The target was a DUF2442 domain-containing protein from the Bacillaceae, or possibly one domain of that protein. The site combined a face of β-strands with a short helix near the C-terminus, and the starting binder was a helical miniprotein of 81 residues. All structures and changes in binding described here came from computation, and none was measured.

Target sequence: MKITAVFACRTFKLIMEVNHVEYWLLDMKEFLRNDEGKFSELRDDVNTILSLRISEISGTLVWSNGVNFDTAVLVENSMNVDFLLGRDK

Starting binder: MKISEKELKKYLKKIIDKVFEQTKDPKQYFLAILANLVEFLMSVDSFEKILAFELFDKLEKIKNVAGNKKEFRDELKKQLE

Co-folded model of the target and the binder:
């Protein structure tokens, strides 16, 4: 499982492209609703959420405040965009 | 709120204009358009799923068009005809 592209919205949602063909939506406000510290910045600070990139070293998502997550954790908490839009694979 | 095909196409054109203005890397155009489209569709009460499916399918066909804004715009125009 590999995140191949990402886009962060100012509304604290992420779109992740997985394995070049799958698209997943993650709502950071919901995903991190009970988190504190640097994690809470990803649901509350627009400049931090927009700093999103894919690490060339680890292949995981990272933000300017140093937070990252396991890819599987992110996808497990995401909605498949194909399913949301009614596309049946 | 229910959204019609005409309204959806109107919003899609606005999303595309916004992405072309705000996104510097043409490799990000597809994903930026998709993100804005999905966010819009999640904000409405209902939409014609077949229309959203057809739009996403058309966008997906051009997701690997890189190079420059003109190439992406030309291919997008072709698919949305």
């Amino acid at each position: 499982m590999k995140i191949t592209a990402v886009f962060a919205c100012r509304t604290f949602k992420l779109i992740m492209e997985v394995n070049h063909v799958e698209y997943w939506l993650l709502d950071m406000k919901e995903f991190l609703r009970n988190d504190e510290g640097k994690f809470s910045e990803l649901r509350d600070d627009v400049n931090t959420i927009l700093s999103l990139r894919i690490s060339e070293i680890s292949g995981t998502l990272v933000w300017s405040n140093g937070v990252n997550f396991d890819t599987a954790v992110l996808v497990e908490n995401s909605m498949n965009v194909d399913f949301l839009l009614g596309r049946d694979k | 709120m229910k959204i019609s095909e005409k309204e959806l196409k109107k919003y899609l054109k606005k999303i595309i204009d916004k992405v072309f203005e705000q996104t510097k890397d043409p490799k990000q155009y597809f994903l930026a358009i998709l993100a804005n489209l999905v966010e819009f569709l999640m904000s409405v009460d209902s939409f014609e799923k077949i229309l959203a499916f057809e739009l996403f399918d058309k966008l997906e066909k051009i997701k690997n068009v890189a190079g420059n804004k003109k190439e992406f715009r030309d291919e997008l125009k072709k698919q949305l005809e």

The target's strands presented mostly nonpolar side chains, including Phe7, Cys9, Ile15, Tyr23 and Leu25, along with the charged Lys13 and Glu17. Its short helix supplied Phe83, Leu84 and Leu85, followed by Gly86 and Arg87 in a loop. The binder faced this surface with its second and third helices. Each mutant was compared with the running best, initially the starting design.

## Ile3Leu

Binder Ile3, in the N-terminal loop, had no lasting contact with the target. Exchanging it for leucine left predicted binding essentially unchanged. Leu3 stayed clear of the target too, so moving a branch point in the side chain probably had nothing to act on. Ile3 was kept.

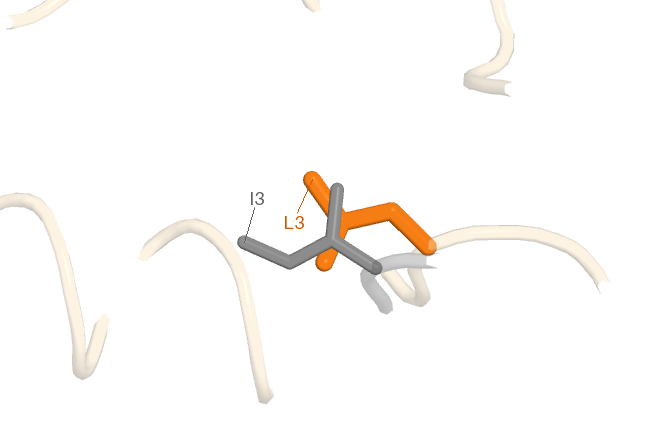
Ile3Leu, with no target residue near enough to draw; close-ups show the old side chain in gray, the new in orange and target residues in blue. Dashes in these pictures mark polar contacts in a single prediction; a bond that most other predictions lack is treated as absent in the text.

## Gln79Glu

This change put a negative charge on the binder's fourth helix, where Gln79 did not engage the target. The mutant ranked level with the running best and was set aside. Glu79 found no partner either, which likely made its charge unimportant. Elsewhere, packing on target Ile15 and Val81 was lost without evident cost.

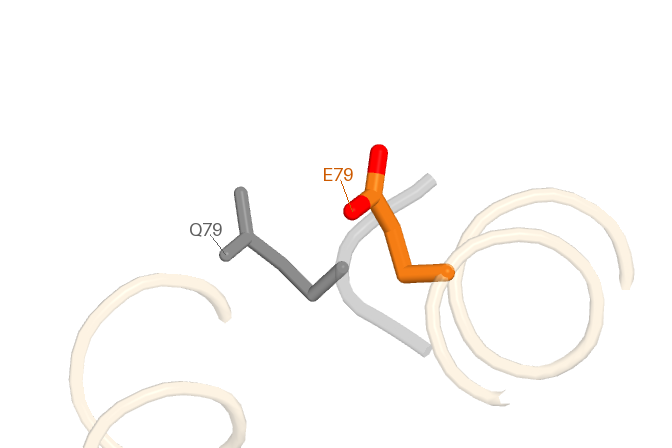
Gln79Glu, with no target residue close enough to appear.

## Glu60Gln

On the binder's third helix, Glu60 formed a salt bridge with target Arg87. The calculation was indifferent to replacing it with neutral glutamine, and Glu60 stayed. Gln60 only grazed target Val21 and Tyr23, while binder Ala52 and Phe56 picked up nonpolar contacts. Either these compensated or the bridge was worth little, as is common for ion pairs exposed to water.

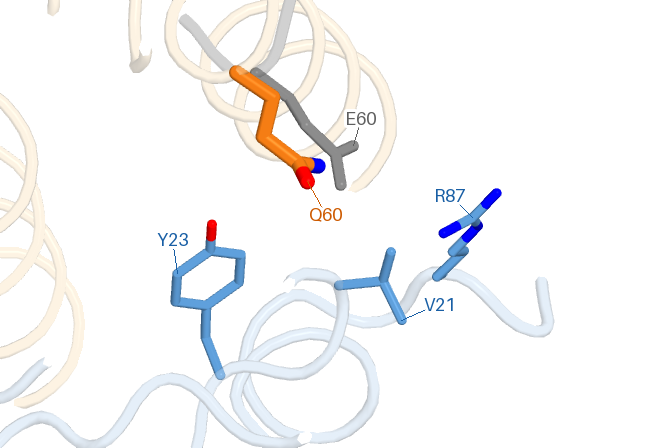
Glu60Gln beside target Val21, Tyr23 and Arg87.

## Phe53Trp

Binder Phe53, also on the third helix, lay against target Arg87. Tryptophan was predicted to make little difference to binding and was not adopted. It rested on the same arginine and reached nothing new, suggesting that the larger ring merely duplicated the smaller one's role.

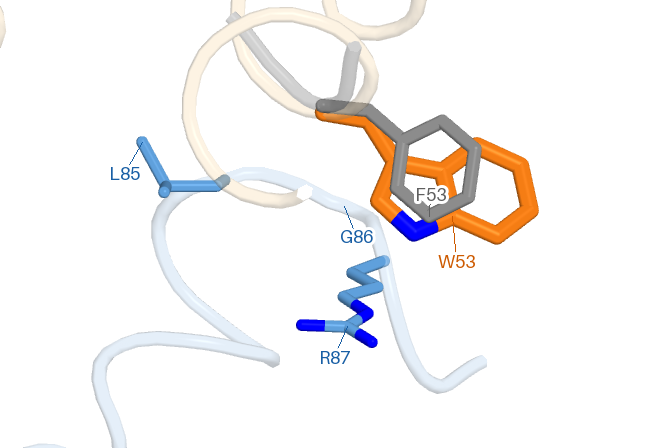
Phe53Trp with target Leu85, Gly86 and Arg87.

## Phe56Glu

A turn further along, binder Phe56 was in contact with target Tyr23, Leu85 and Arg87. With glutamate in its place, the mutant ranked about the same, so the running best stood. Glu56 merely brushed target Gly86, but the binder shifted, bringing its Phe30 onto target Leu85 and its Val38 onto target Leu25. This repacking may have offset the missing ring.

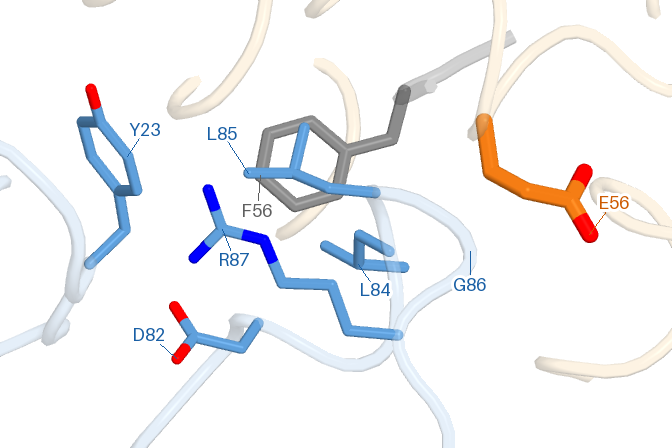
Phe56Glu among target Tyr23, Asp82 and Leu84 through Arg87.

## Phe47Leu

Phe47, in the loop between the binder's second and third helices, made only glancing contact with target Leu84. Leucine was neither favored nor disfavored by the calculation, and was dropped. The smaller side chain had no persistent target contact, but there had probably been little to lose.

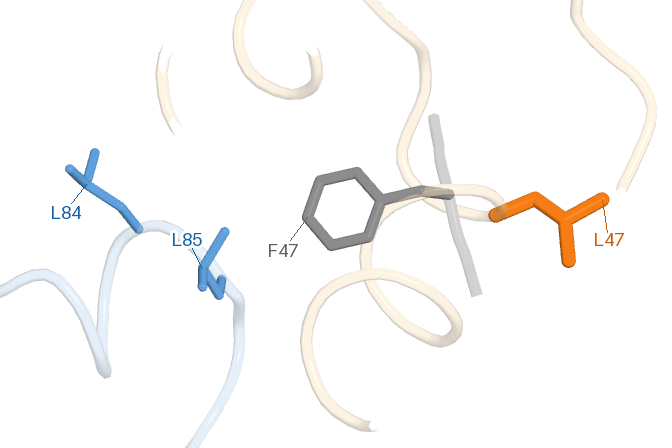
Phe47Leu near target Leu84 and Leu85.

## Phe56Asp

Here aspartate replaced the binder ring that touched target Tyr23, Leu85 and Arg87. Predicted binding held roughly steady, and Phe56 remained. The binder shifted again, with Asp56 lying along target Leu84, Leu85 and Gly86 and hydrogen-bonding to the Gly86 backbone. Binder Phe30 once more moved onto target Leu85, so the interface seemed able to trade one set of contacts for another.

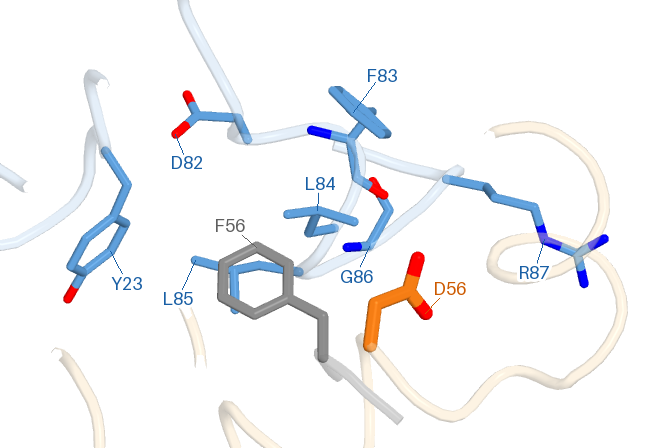
Phe56Asp with target Tyr23 and the stretch from Asp82 to Arg87.

## Lys49Phe

Binder Lys49, early in the third helix, lightly touched target Leu85 and Gly86. Phenylalanine here was predicted to impair binding and was rejected. Phe49 did pack against target Leu84, and binder Lys63 gained a salt bridge to target Glu17, so the contacts did not explain the decline. Possibly a flexible, polar side chain better suited the exposed backbone at the end of the target's helix.

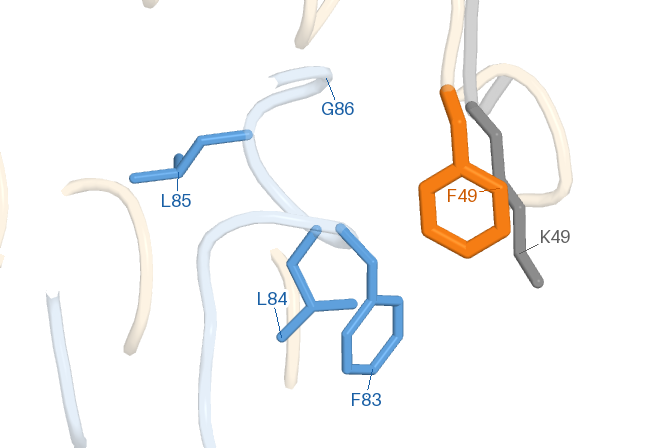
Lys49Phe beside target Phe83, Leu84, Leu85 and Gly86.

## Ala32Phe

On the binder's second helix, the methyl group of Ala32 sat against target Phe7. The far larger phenylalanine ranked about equal and was not kept. It too lay on Phe7, while binder Lys27 gained contacts with target Ala5 and Glu17 and packing on target Ile15 and Val81 lapsed. Gains and losses may have canceled.

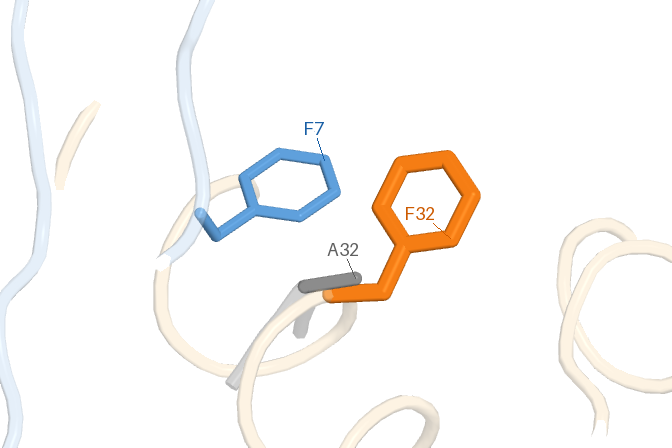
Ala32Phe next to target Phe7.

## Ala32Leu

Leucine next replaced the binder alanine facing target Phe7. The calculation disfavored this mutant, and Ala32 stayed. Leu32 still met Phe7, and binder Lys27 made the same gains as before. A hydrogen bond from binder Lys63 to the target His20 backbone disappeared, but that had also happened with Phe32. Bulk alone could not be the reason, though a flat ring might fit against Phe7 more easily than a branched chain.

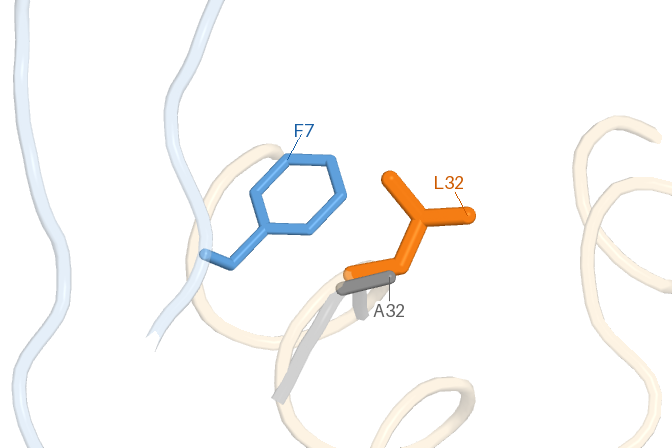
Ala32Leu and target Phe7.

## Gln28Pro

Gln28, near the start of the binder's second helix, skimmed target Val6 and Phe7. Proline was predicted to diminish binding severely and was discarded. No reliable bound arrangement emerged. Proline lacks an amide hydrogen and restricts the backbone, so it may have distorted the helix just before binder Leu31, which packed extensively on the target's strands.

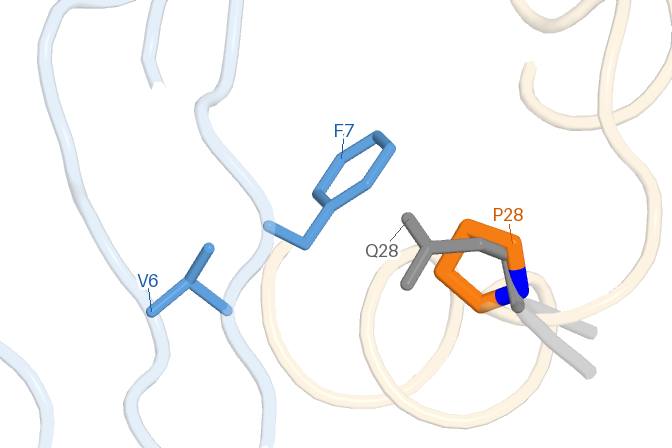
Gln28Pro near target Val6 and Phe7.

## Phe47Trp

The binder loop residue that grazed target Leu84 was now enlarged to tryptophan. The ranking hardly moved, and Phe47 was retained. Trp47 reached target Leu85, while binder Val38 lost its contact with target Val81. With smaller and larger side chains both tolerated, this position appeared to be peripheral.

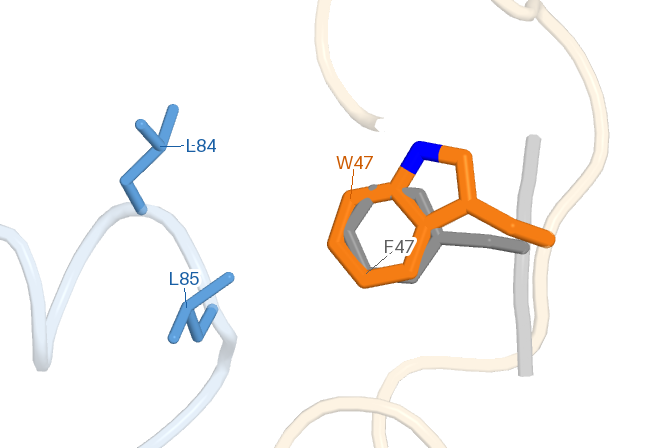
Phe47Trp alongside target Leu84 and Leu85.

## Leu34Phe

Binder Leu34, in the middle of the second helix, rested on target Tyr23. The phenylalanine mutant ranked lower and was not carried forward. Its ring touched target Ile15, Tyr23, Val81 and Leu85, but binder Val38 came away from Val81 and binder Phe56 from Tyr23. The ring probably crowded out its neighbors, so its wider reach did not amount to a better fit.

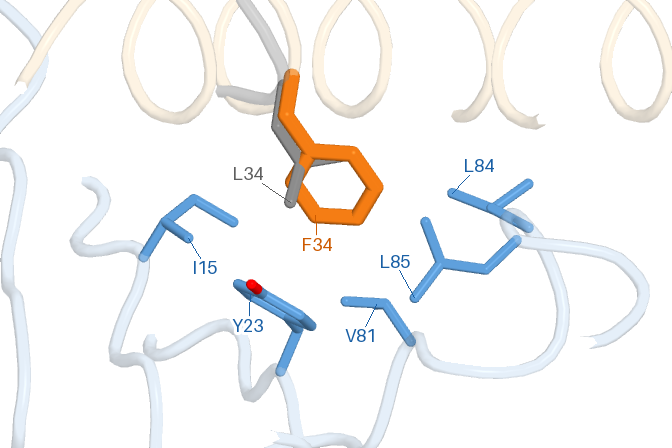
Leu34Phe amid target Ile15, Tyr23, Val81, Leu84 and Leu85.

## Phe53Ser

This change exchanged the binder ring lying on target Arg87 for a small, polar serine. It was predicted to improve binding, and the mutant became the running best. Ser53 packed against target Gly86, and its backbone hydrogen-bonded to the backbone of target Leu85. Binder Leu34 also reached Leu85, and binder Lys27 engaged target Ala5 and Glu17, although Lys63 lost its bond to target His20. Removing the ring likely let the two backbones approach, which bulky tryptophan would not have allowed.

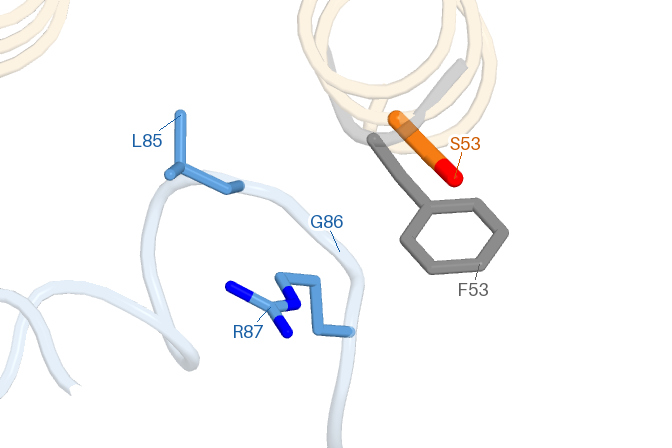
Phe53Ser with target Leu85, Gly86 and Arg87.

## Phe56Met

With Ser53 in place, binder Phe56 still touched target Tyr23, Leu85 and Arg87. Methionine brought no appreciable change in predicted binding and was not retained. Met56 kept the Leu85 contact and made a backbone hydrogen bond to Arg87, while binder Leu37 and Val38 closed on Leu85. As with the acidic replacements, other residues seemed to make up for the ring.

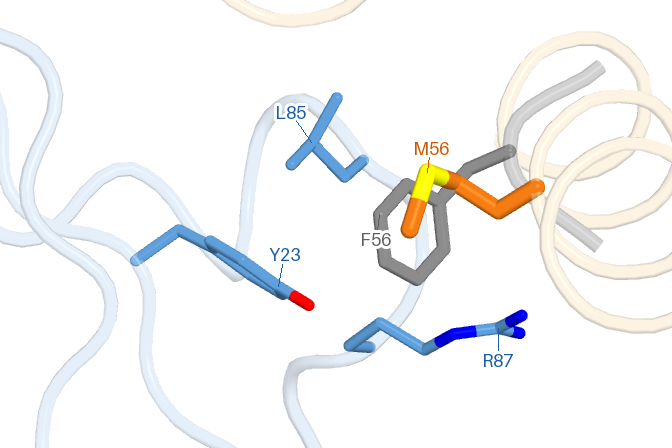
Phe56Met beside target Tyr23, Leu85 and Arg87.

## Ala35Leu

In the running best, Ala35 on the binder's second helix touched target Ile15. Leucine was predicted to boost binding, and this mutant, which also carried Ser53, became the running best. Leu35 retained the Ile15 contact and extended to target Cys9. It probably filled nonpolar space that a methyl group had left empty, outweighing the lost contacts of binder Glu39 with target Thr11 and binder Lys49 with target Gly86.

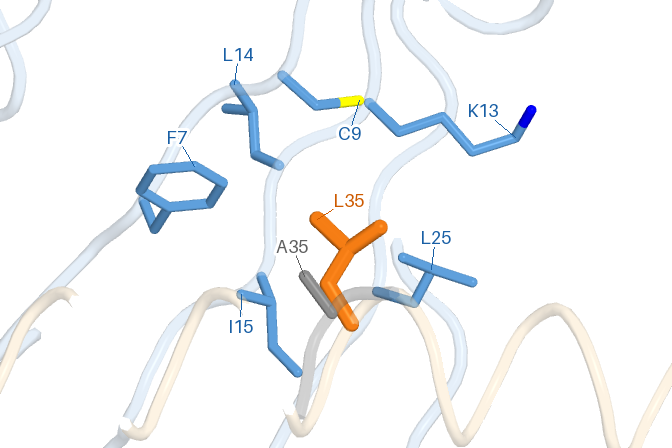
Ala35Leu facing target Phe7, Cys9, Lys13, Leu14, Ile15 and Leu25.

## Ala32Val

In the design carrying Ser53 and Leu35, binder Ala32 still lay on target Phe7. Substituting valine was disfavored by the calculation, so alanine stayed. Val32 kept that contact and new ones formed nearby, but binder Thr23 left Phe7 and binder Lys27 parted from target Ala5 and Glu17. Valine's β-branch, awkward in a helix, may have unsettled this end of the interface.

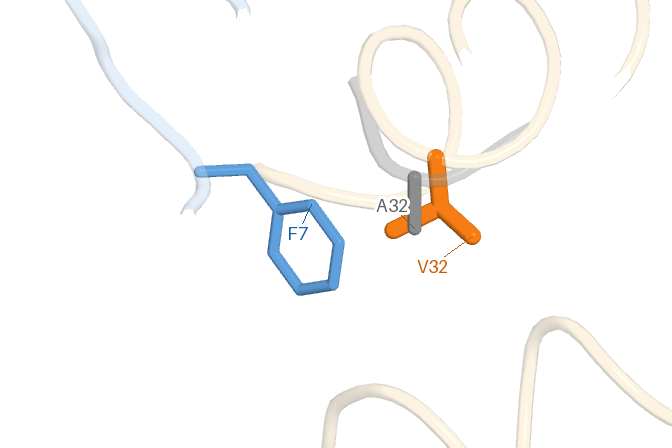
Ala32Val against target Phe7.

## Ala32Gly

Glycine removed the binder methyl group that met target Phe7. This mutant ranked lower than the running best and was rejected. Gly32 scarcely reached Phe7, and the same Thr23 and Lys27 contacts were lost as with valine, although binder Gln22 and Gln28 formed hydrogen bonds to the target backbone. Poorer packing and a more flexible helix were plausible causes.

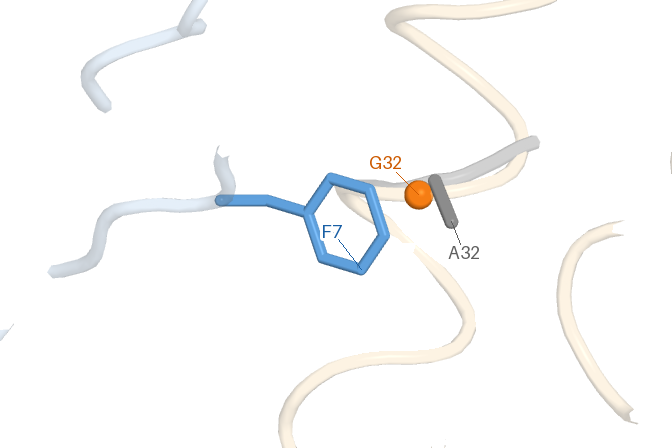
Ala32Gly by target Phe7.

## Leu35Pro

Proline replaced binder Leu35, which spanned target Cys9 and Ile15. The change was predicted to impair binding drastically and was discarded. The model could not place the binder with confidence. A mid-helix proline probably broke the backbone hydrogen bonding of the main contact helix, besides removing the leucine's nonpolar reach.

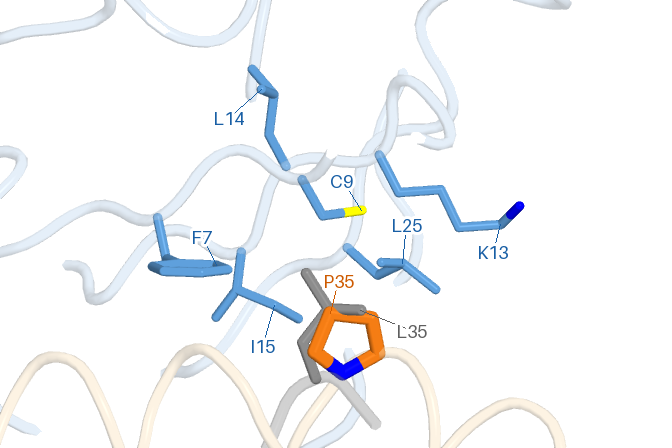
Leu35Pro with target Phe7, Cys9, Lys13, Leu14, Ile15 and Leu25.

## The resulting design

The best design overall was Ala35Leu + Phe53Ser. It ranked far higher than the start, and its interface was modelled with confidence.

Final binder: MKISEKELKKYLKKIIDKVFEQTKDPKQYFLAILLNLVEFLMSVDSFEKILASELFDKLEKIKNVAGNKKEFRDELKKQLE

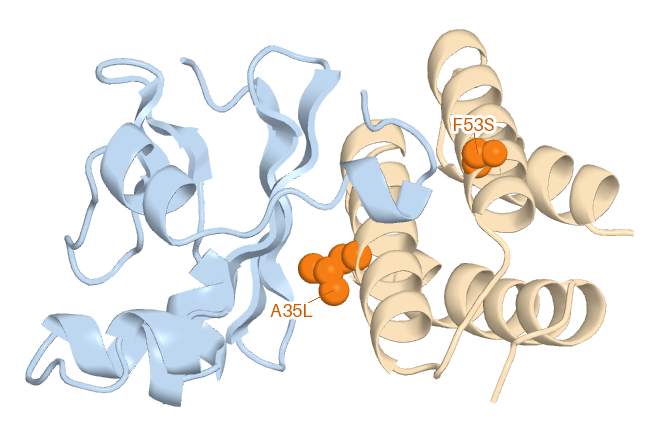
The whole final complex, with the target in pale blue, the binder in pale orange and the side chains differing from the start as orange spheres.

## What the predictions favored

The predictions favored an intact second helix laying a nonpolar face on the target. Binder Leu31 covered target Ala5, Val6, Phe7 and Tyr23, with Phe30 also on Tyr23, while binder Val38 and Met42 reached target Val81, Met79 and Leu84. These binder positions were never varied, so their roles rested on the modelled structure alone. At the edges, binder Lys27 and Glu39 paired with target Glu17 and Lys13, though neither salt bridge was tested directly.

Side-chain size had to suit each spot. Binder position 35 favored leucine, long enough to span target Cys9 and Ile15, and position 34 favored leucine over a ring. Alanine suited position 32 opposite target Phe7, with only phenylalanine matching it among the replacements tried. On the third helix, position 53 favored a small serine that apparently let the backbone meet target Leu85. Position 49 favored lysine over phenylalanine, and in the final design Lys49 hydrogen-bonded to the target Phe83 backbone. Positions 47, 56 and 60 tolerated the changes tried.

The predictions argued most strongly against proline in the second helix. They also disfavored glycine, valine or leucine at position 32, and aromatic bulk at 34 or 49, even where it added contacts.